How do you grip a protein surface where small hydrophobic side chains, charged groups and a β-strand backbone all lie close together? The first need covering, the second need water or a countercharge, and the backbone needs well-aligned hydrogen-bond partners. That is the problem for a nanobody (VHH) against this bacterial thioredoxin-like fold domain-containing protein.

Target sequence: MLSIKVLGPGCANCRKLEEVAREAVAATGVEAEIFKVTDMQQIIAYDVLKTPGLVINEKLVSSGRIPTPVSVAEWIRAAG

Starting nanobody: EVQLVESGGGLVQPGRSLTLSCAASGFISDIYLVGWYRQAPGKQRELVAAIRGGRLTYADSVKGRFTISRDNAKNSIYLQMNSLRPEDTALYYCAILLETGITYDGTILRFYWGQGTQVTVSS

The two are predicted to dock like this:
Amino acid sequence: MLSIKVLGPGCANCRKLEEVAREAVAATGVEAEIFKVTDMQQIIAYDVLKTPGLVINEKLVSSGRIPTPVSVAEWIRAAG
Amino acid sequence: EVQLVESGGGLVQPGRSLTLSCAASGFISDIYLVGWYRQAPGKQRELVAAIRGGRLTYADSVKGRFTISRDNAKNSIYLQMNSLRPEDTALYYCAILLETGITYDGTILRFYWGQGTQVTVSS
């Protein structure tokens, strides 16, 4: 099962990134588990310089921005 | 266990119409999305049409030609396909996407799939 983690303190942009991730999962048909990671020690461990961060299968794929659902879908397919 | 059974596929000429049906059985709760997906040979599976809450979404390639609908009394999902083109040729799947929360901060998105129904558009 694909692991998707949204890194950040729960801001509005973090919530937007969660919805983009859900939309991308629906578009790809790949089963996934989506987590919110708000603990700063865990966030720093991914080498995130700016939140929100997006981690797919333990690889940081985006930080400091909200990628498009198309881009996230491509990353999901590549990881699956 | 959730079971989905598609029907209505077949061989048709370009420009014709087909209606796909999906009968759902079993216990179904916490539905995030119901939809139709398709997979052509050598291609990735793609979302064709979906219902999420009251919102309908369509792939750009089928907008204006395909219509998704749902009949809750019959526990069925339909895809009306008009003006069919050869590039619509694919195995079509009905799917239900369930959203089950893990306690606290986790959410699992789980798909249930039918076996698929073949749609072939050729002269």
């Amino acid at each position: 099962m694909l692991s998707i983690k949204v890194l950040g303190p729960g801001c509005a942009n973090c919530r937007k990134l969660e919805e983009v991730a859900r939309e991308a999962v629906a578009a790809t048909g790949v089963e996934a588990e989506i987590f919110k990671v708000t603990d700063m020690q865990q966030i720093i461990a991914y080498d995130v310089l700016k939140t929100p961060g997006l981690v797919i299968n333990e690889k940081l794929v985006s930080s400091g921005r909200i990628p498009t659902p198309v881009s996230v879908a491509e990353w999901i397919r590549a990881a699956g | 266990e959730v079971q989905l059974v598609e029907s209505g596929g077949g061989l048709v000429q370009p420009g014709r119409s087909l209606t796909l049906s999906c009968a759902a059985s079993g216990f179904i709760s916490d539905i995030y999305l119901v939809g139709w997906y398709r997979q052509a040979p050598g291609k990735q599976r793609e979302l064709v049409a979906a219902i999420r809450g009251g919102r309908l979404t369509y792939a750009d390639s089928v907008k204006g030609r395909f219509t998704i609908s749902r009949d809750n009394a019959k526990n069925s999902i339909y895809l009306q396909m008009n003006s069919l083109r050869p590039e619509d040729t694919a195995l079509y799947y009905c799917a239900i996407l369930l959203e089950t929360g893990i306690t606290y901060d986790g959410t699992i998105l789980r798909f249930y799939w039918g076996q698929g129904t073949q749609v072939t558009v050729s002269s």

Nothing here is measured experimentally; both the structures and the binding effects are computed predictions. Numbering is sequential along each chain and follows no antibody scheme.

In the starting model, the binder's CDR3 runs along the target strand from Ala32 to Lys36, while CDR1, CDR2 and part of the framework face the target helix carrying Glu19, Arg22 and Ala26. Each step makes one substitution in the running best, which is initially the starting nanobody.

With p.Phe111Leu in CDR3, predicted binding is greatly reduced. The phenylalanine lies across target Val25, Gly29, Val30 and Glu31, with a backbone hydrogen bond to Glu31, whereas the leucine variant has no reliable pose. Leucine is still hydrophobic, so the ring's broad, flat shape probably matters.

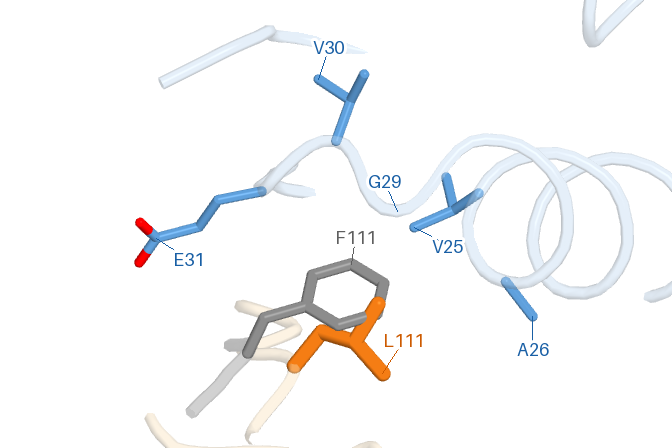
Binder p.Phe111Leu, with the old side chain gray, the new one orange, and target Val25, Ala26, Gly29, Val30 and Glu31 blue. These views use one predicted model apiece and draw its polar contacts as dashes; only those that persist from model to model count as bonds in the text.

Next door, p.Arg110Met scores far below the running best. Arginine rests against target Glu31 and forms a salt bridge with it. Methionine offers a long, flexible chain without the charge, and the model can no longer place the binder with confidence.

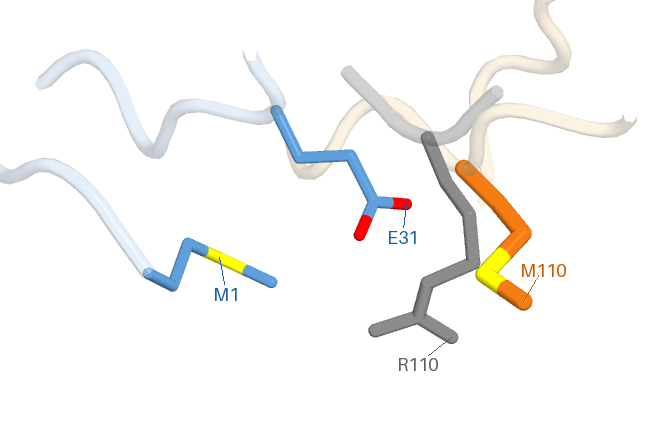
Binder p.Arg110Met, overlaid on the earlier pose beside target Met1 and Glu31.

Also in CDR3, p.Thr107Leu leaves predicted binding essentially unchanged, so threonine stays. Both residues hydrogen-bond to target Ile34 backbone to backbone. Leucine adds some packing against Ile34 without benefit, suggesting that the main chain does the work here.

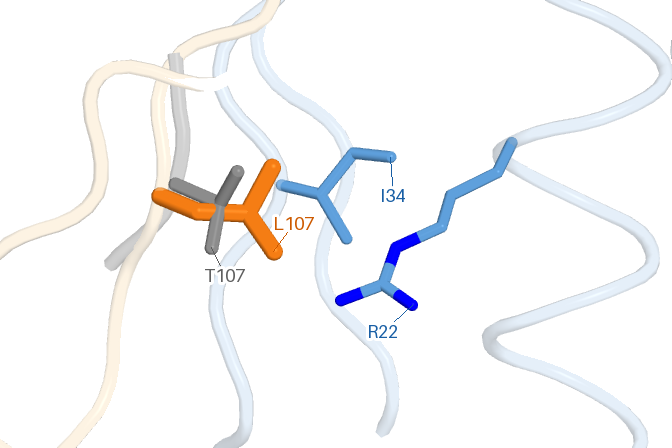
Binder p.Thr107Leu with target Arg22 and Ile34.

The p.Arg110Ile variant comes out far behind in the prediction. A branched hydrocarbon cannot replace arginine's salt bridge to target Glu31, and no dependable binding arrangement emerges.

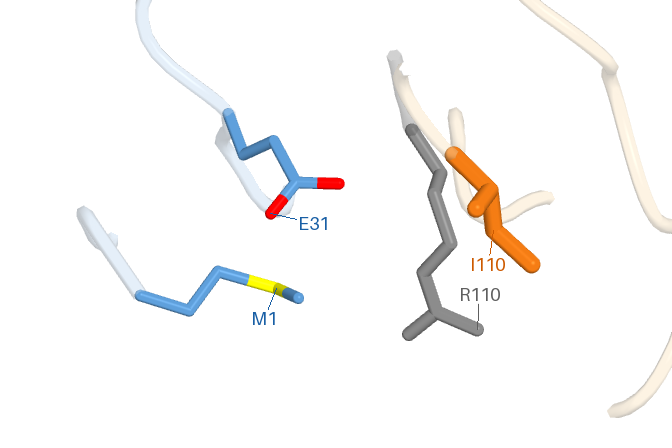
Binder p.Arg110Ile, superimposed on the earlier pose near target Met1 and Glu31.

With p.Arg110Tyr, the modelled interaction gets much weaker. Tyrosine could in principle offer target Glu31 both packing and a hydrogen bond, yet the pose becomes uncertain. A neutral hydroxyl on a rigid ring seems a poor stand-in for arginine.

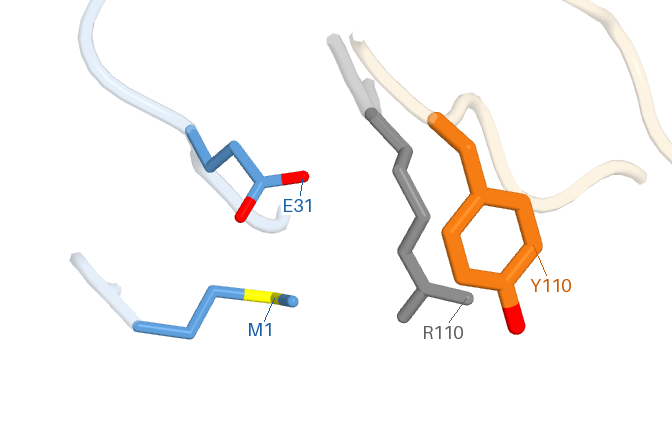
Binder p.Arg110Tyr, placed in the earlier pose with target Met1 and Glu31.

The CDR3 substitution p.Leu109Trp makes the nanobody far less likely to bind, by the model. Leucine sits between helix and strand, touching target Arg22, Val25 and Ile34 while its backbone pairs with target Ala32. The tryptophan variant has no convincing placement, plausibly because the indole is too big to fit while that pairing holds.

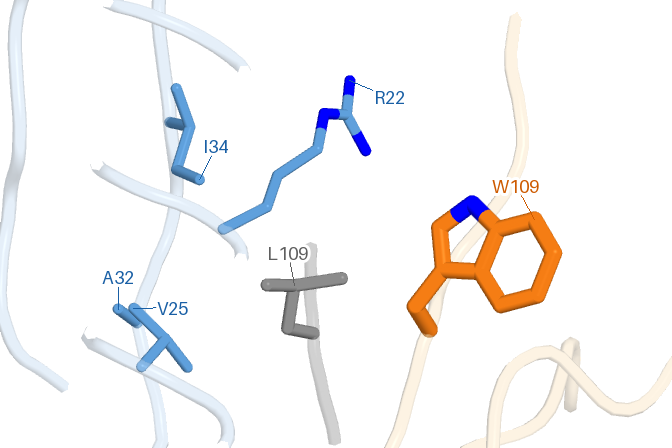
Binder p.Leu109Trp, overlaid on the earlier pose among target Arg22, Val25, Ala32 and Ile34.

Predicted binding is sharply reduced by p.Arg110Asn. Asparagine is polar but short and neutral, and the arginine's contact with target Glu31 gives way to an unresolved pose. Methionine, isoleucine, tyrosine and asparagine all lack positive charge, which makes charge, perhaps together with reach, the likely requirement.

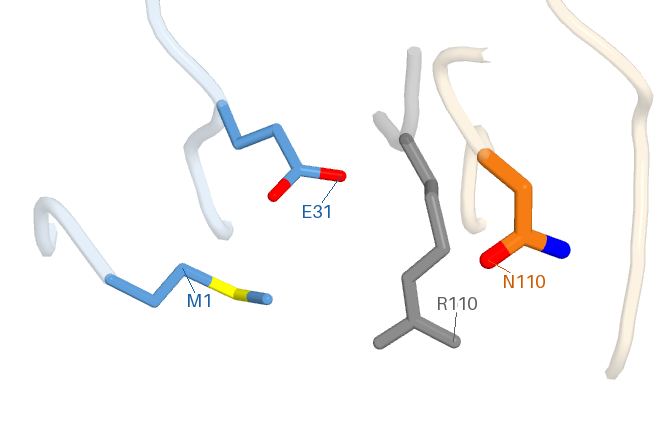
Binder p.Arg110Asn, set on the earlier pose beside target Met1 and Glu31.

In CDR2, p.Arg52Tyr scores below the running best. Arginine forms a salt bridge with target Glu19, while tyrosine finds no consistent partner. Losing that ion pair probably accounts for the drop.

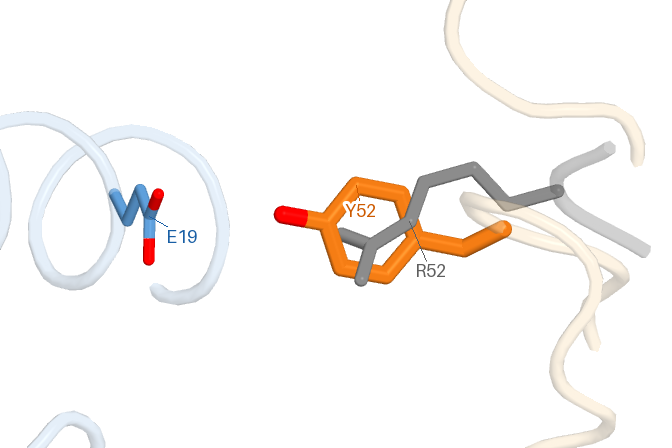
Binder p.Arg52Tyr with target Glu19.

At the base of CDR3, p.Leu97Trp makes the modelled interaction much weaker. Leucine touches target Ala26, and with tryptophan the complex is not confidently predicted. Alanine leaves the helix backbone close to the surface, so there may be little give for a bulky ring.

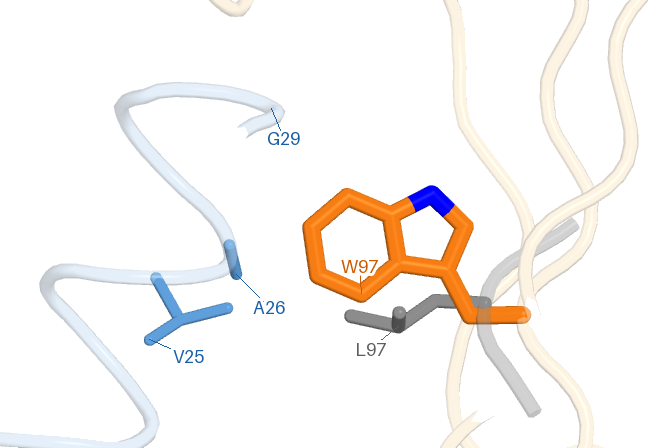
Binder p.Leu97Trp, superimposed on the earlier pose near target Val25, Ala26 and Gly29.

The p.Leu109His variant scores about level with the running best, and leucine is retained. Histidine keeps the contacts with target Arg22, Val25 and Ile34, along with the backbone bond to target Ala32. The position evidently tolerates some polarity in a side chain of moderate size.

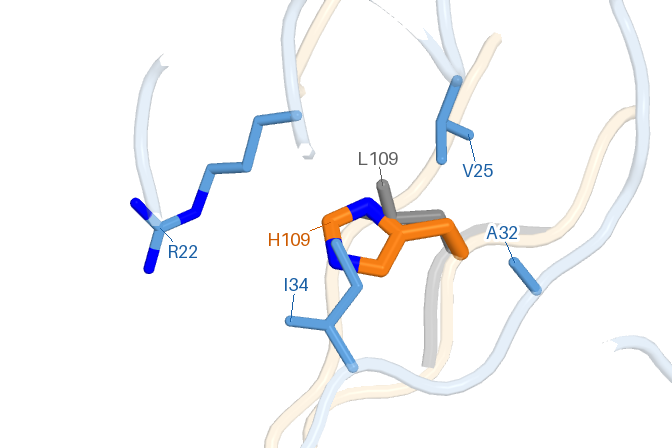
Binder p.Leu109His among target Arg22, Val25, Ala32 and Ile34.

At the same position, p.Leu109Glu comes out far behind in the prediction. Although target Arg22 is a potential countercharge, no trustworthy pose replaces the leucine's contacts. The likely cost is stripping water from a carboxylate beside target Val25 and Ile34, a penalty that would be much smaller for a neutral histidine.

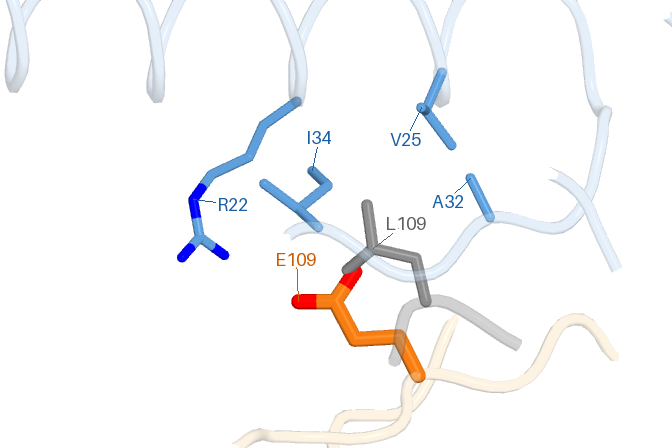
Binder p.Leu109Glu, placed in the earlier pose with target Arg22, Val25, Ala32 and Ile34.

In CDR1, p.Tyr32Thr greatly improves predicted binding, and this variant becomes the running best. Tyrosine leans on target Arg22, whereas threonine makes no persistent target contact, and binder Leu97 also stops touching target Ala26. These losses do not explain the gain. One possibility is that the ring crowds Arg22 or keeps the binder from settling comfortably against the helix.

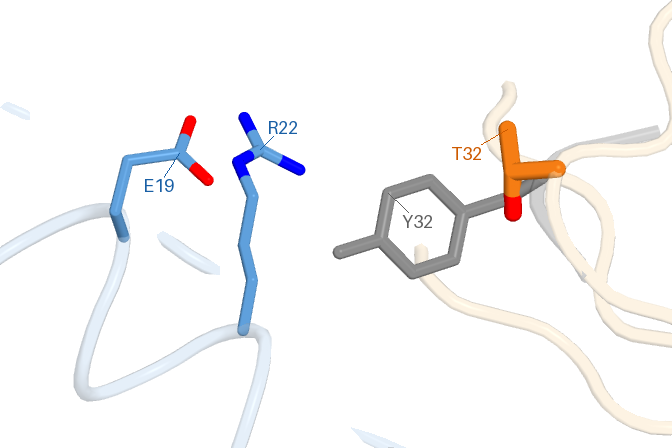
Binder p.Tyr32Thr with target Glu19 and Arg22.

With binder Thr32 carried forward, p.Val34Met in CDR1 leaves predicted binding about the same and is not kept. Neither valine nor methionine engages the target consistently, which fits the neutral result.

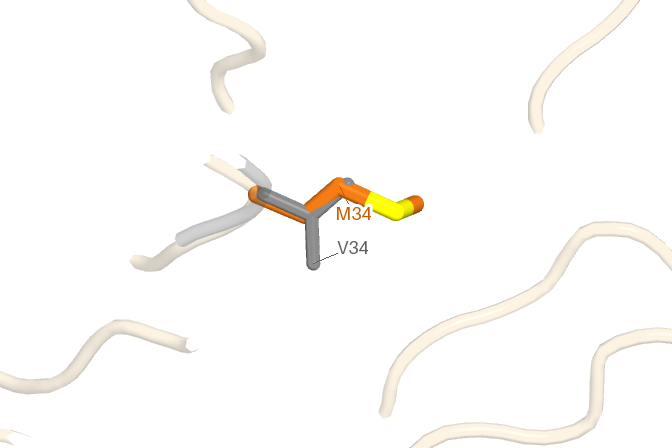
Binder p.Val34Met, with no target residue near enough to draw.

The CDR3 substitution p.Tyr104Glu comes out roughly even in the prediction, so tyrosine remains. Neither residue holds a stable target contact in this comparison, which may be why so large a chemical change has so little effect.

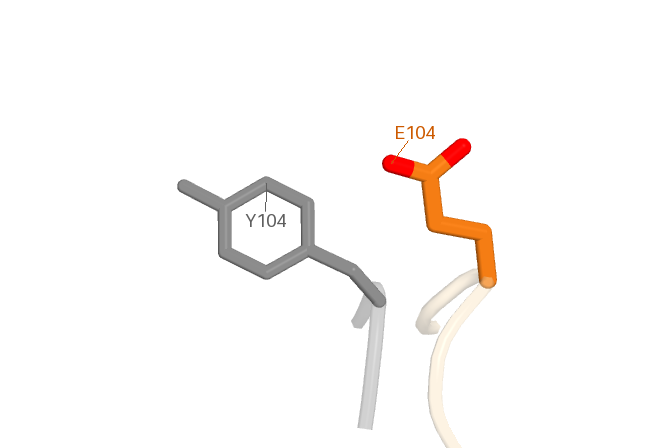
Binder p.Tyr104Glu, with no target residue within drawing range.

With p.Phe111Tyr, the nanobody is far less likely to bind, by the model. Phenylalanine's fit over target Val25, Gly29, Val30 and Glu31 is replaced by an unreliable pose. The only addition is a hydroxyl, so the site probably lacks either room or a hydrogen-bond partner for it. Taken with the leucine result, this suggests a close match to phenylalanine itself.

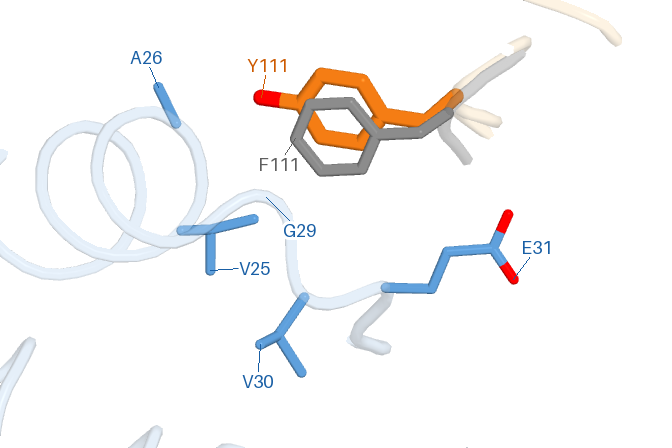
Binder p.Phe111Tyr, overlaid on the earlier pose against target Val25, Ala26, Gly29, Val30 and Glu31.

Back in CDR2, p.Arg52Asp scores far below the running best. The arginine that pairs with target Glu19 becomes an acid, and the model cannot settle on a complex. Repulsion on top of the lost salt bridge would explain a heavier penalty than tyrosine's, though that step uses an earlier background.

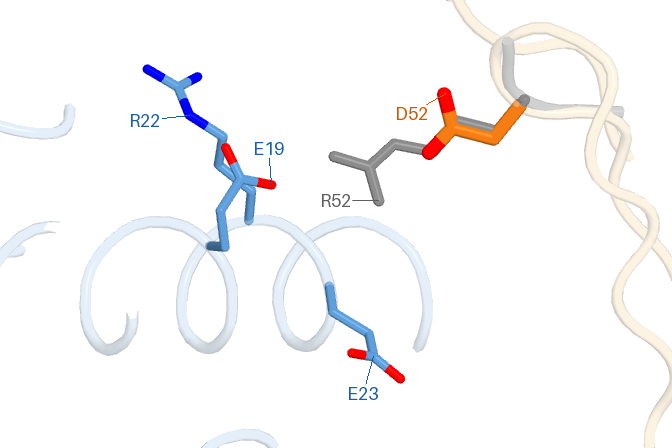
Binder p.Arg52Asp, set on the earlier pose near target Glu19, Arg22 and Glu23.

With p.Gly106Phe in CDR3, the modelled interaction gets stronger, and the substitution joins Thr32 in the running best. Glycine only grazes target Glu33, Ile34 and Phe35, while phenylalanine lies against Glu33 and Phe35, whose side chains project from the same face of the strand. Covering that face is the likely benefit. Other contacts shift too: binder Asp105 gains packing with target Lys36, binder Ile108 loses it with target Glu33, and binder Leu109 loses it with target Arg22.

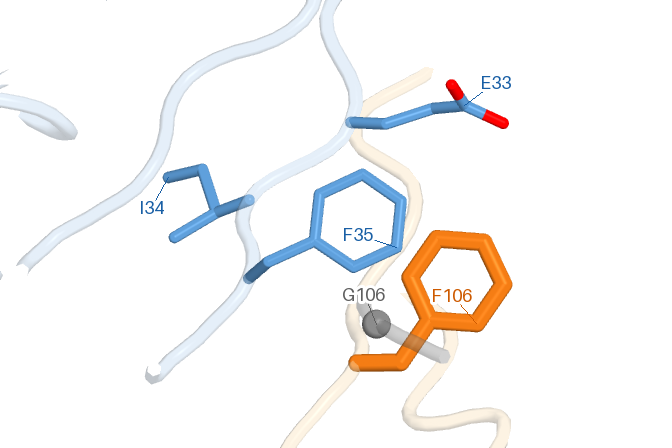
Binder p.Gly106Phe with target Glu33, Ile34 and Phe35.

The reversion p.Thr32Tyr greatly reduces predicted binding, so threonine stays. Tyrosine again touches target Arg22, and binder Leu97 and Leu109 regain contact with target Ala26 and Arg22, respectively. The contacts still do not explain the penalty, but it appears with or without binder Phe106. Touching more of the target need not mean a better fit.

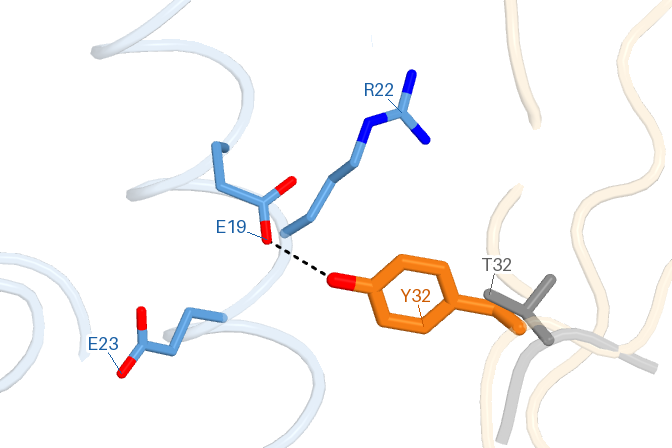
Binder p.Thr32Tyr with target Glu19, Arg22 and Glu23.

The p.Arg52Asn variant comes out behind in the prediction. Asparagine has no lasting contact to replace the salt bridge with target Glu19, and binder Arg110 also loses its packing against target Glu31. Neutral residues at position 52 thus cost less than an acid does, consistent with an electrostatic role.

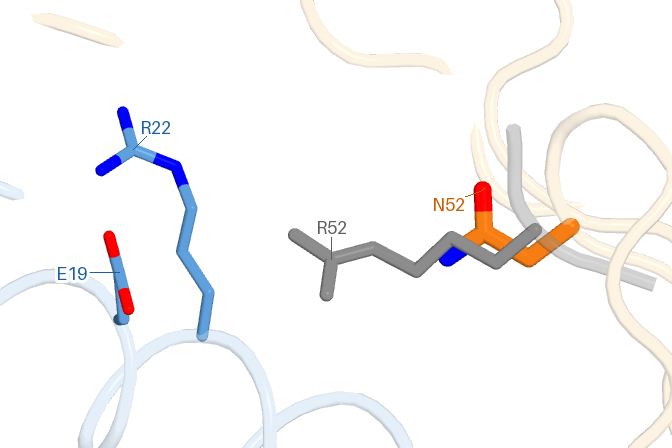
Binder p.Arg52Asn with target Glu19 and Arg22.

The best design overall is p.Tyr32Thr/p.Gly106Phe, which scores far above the start and has a confidently predicted interface.

Its sequence: EVQLVESGGGLVQPGRSLTLSCAASGFISDITLVGWYRQAPGKQRELVAAIRGGRLTYADSVKGRFTISRDNAKNSIYLQMNSLRPEDTALYYCAILLETGITYDFTILRFYWGQGTQVTVSS

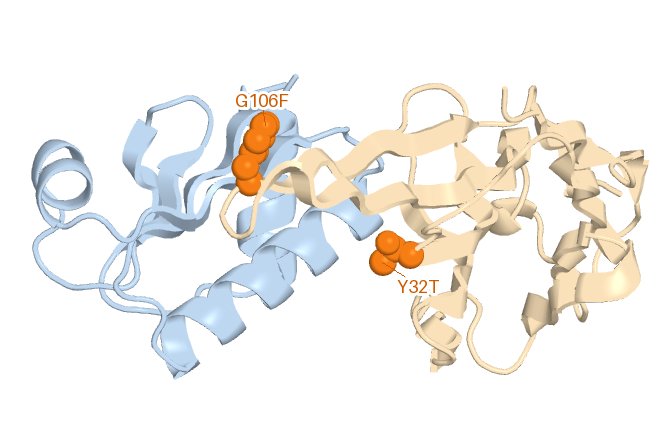
The whole final complex, with the target pale blue, the binder pale orange and the side chains from p.Tyr32Thr/p.Gly106Phe as orange spheres.

For this target, the predictions favor a CDR3 that pairs with the strand backbone, joining binder Asp105, Thr107 and Leu109 to target Lys36, Ile34 and Ala32, respectively. Along that loop they favor phenylalanine at 111 over target Val25 and Gly29, a medium-sized uncharged residue such as leucine or histidine at 109, and phenylalanine at 106 against target Glu33 and Phe35. Arginine is preferred at binder 52, opposite target Glu19, and at binder 110, although the final model shows the latter only packing against target Glu31. Binder Glu99 pairs with target Arg22, and framework Tyr37, Gln44, Leu47 and Trp113 add contacts, but no step tests these.

At binder position 32, the predictions favor the smaller threonine over tyrosine. They also argue against tryptophan at 97 or 109, an acid at 52 or 109, a neutral replacement for either arginine, and even the conservative-looking leucine or tyrosine at 111.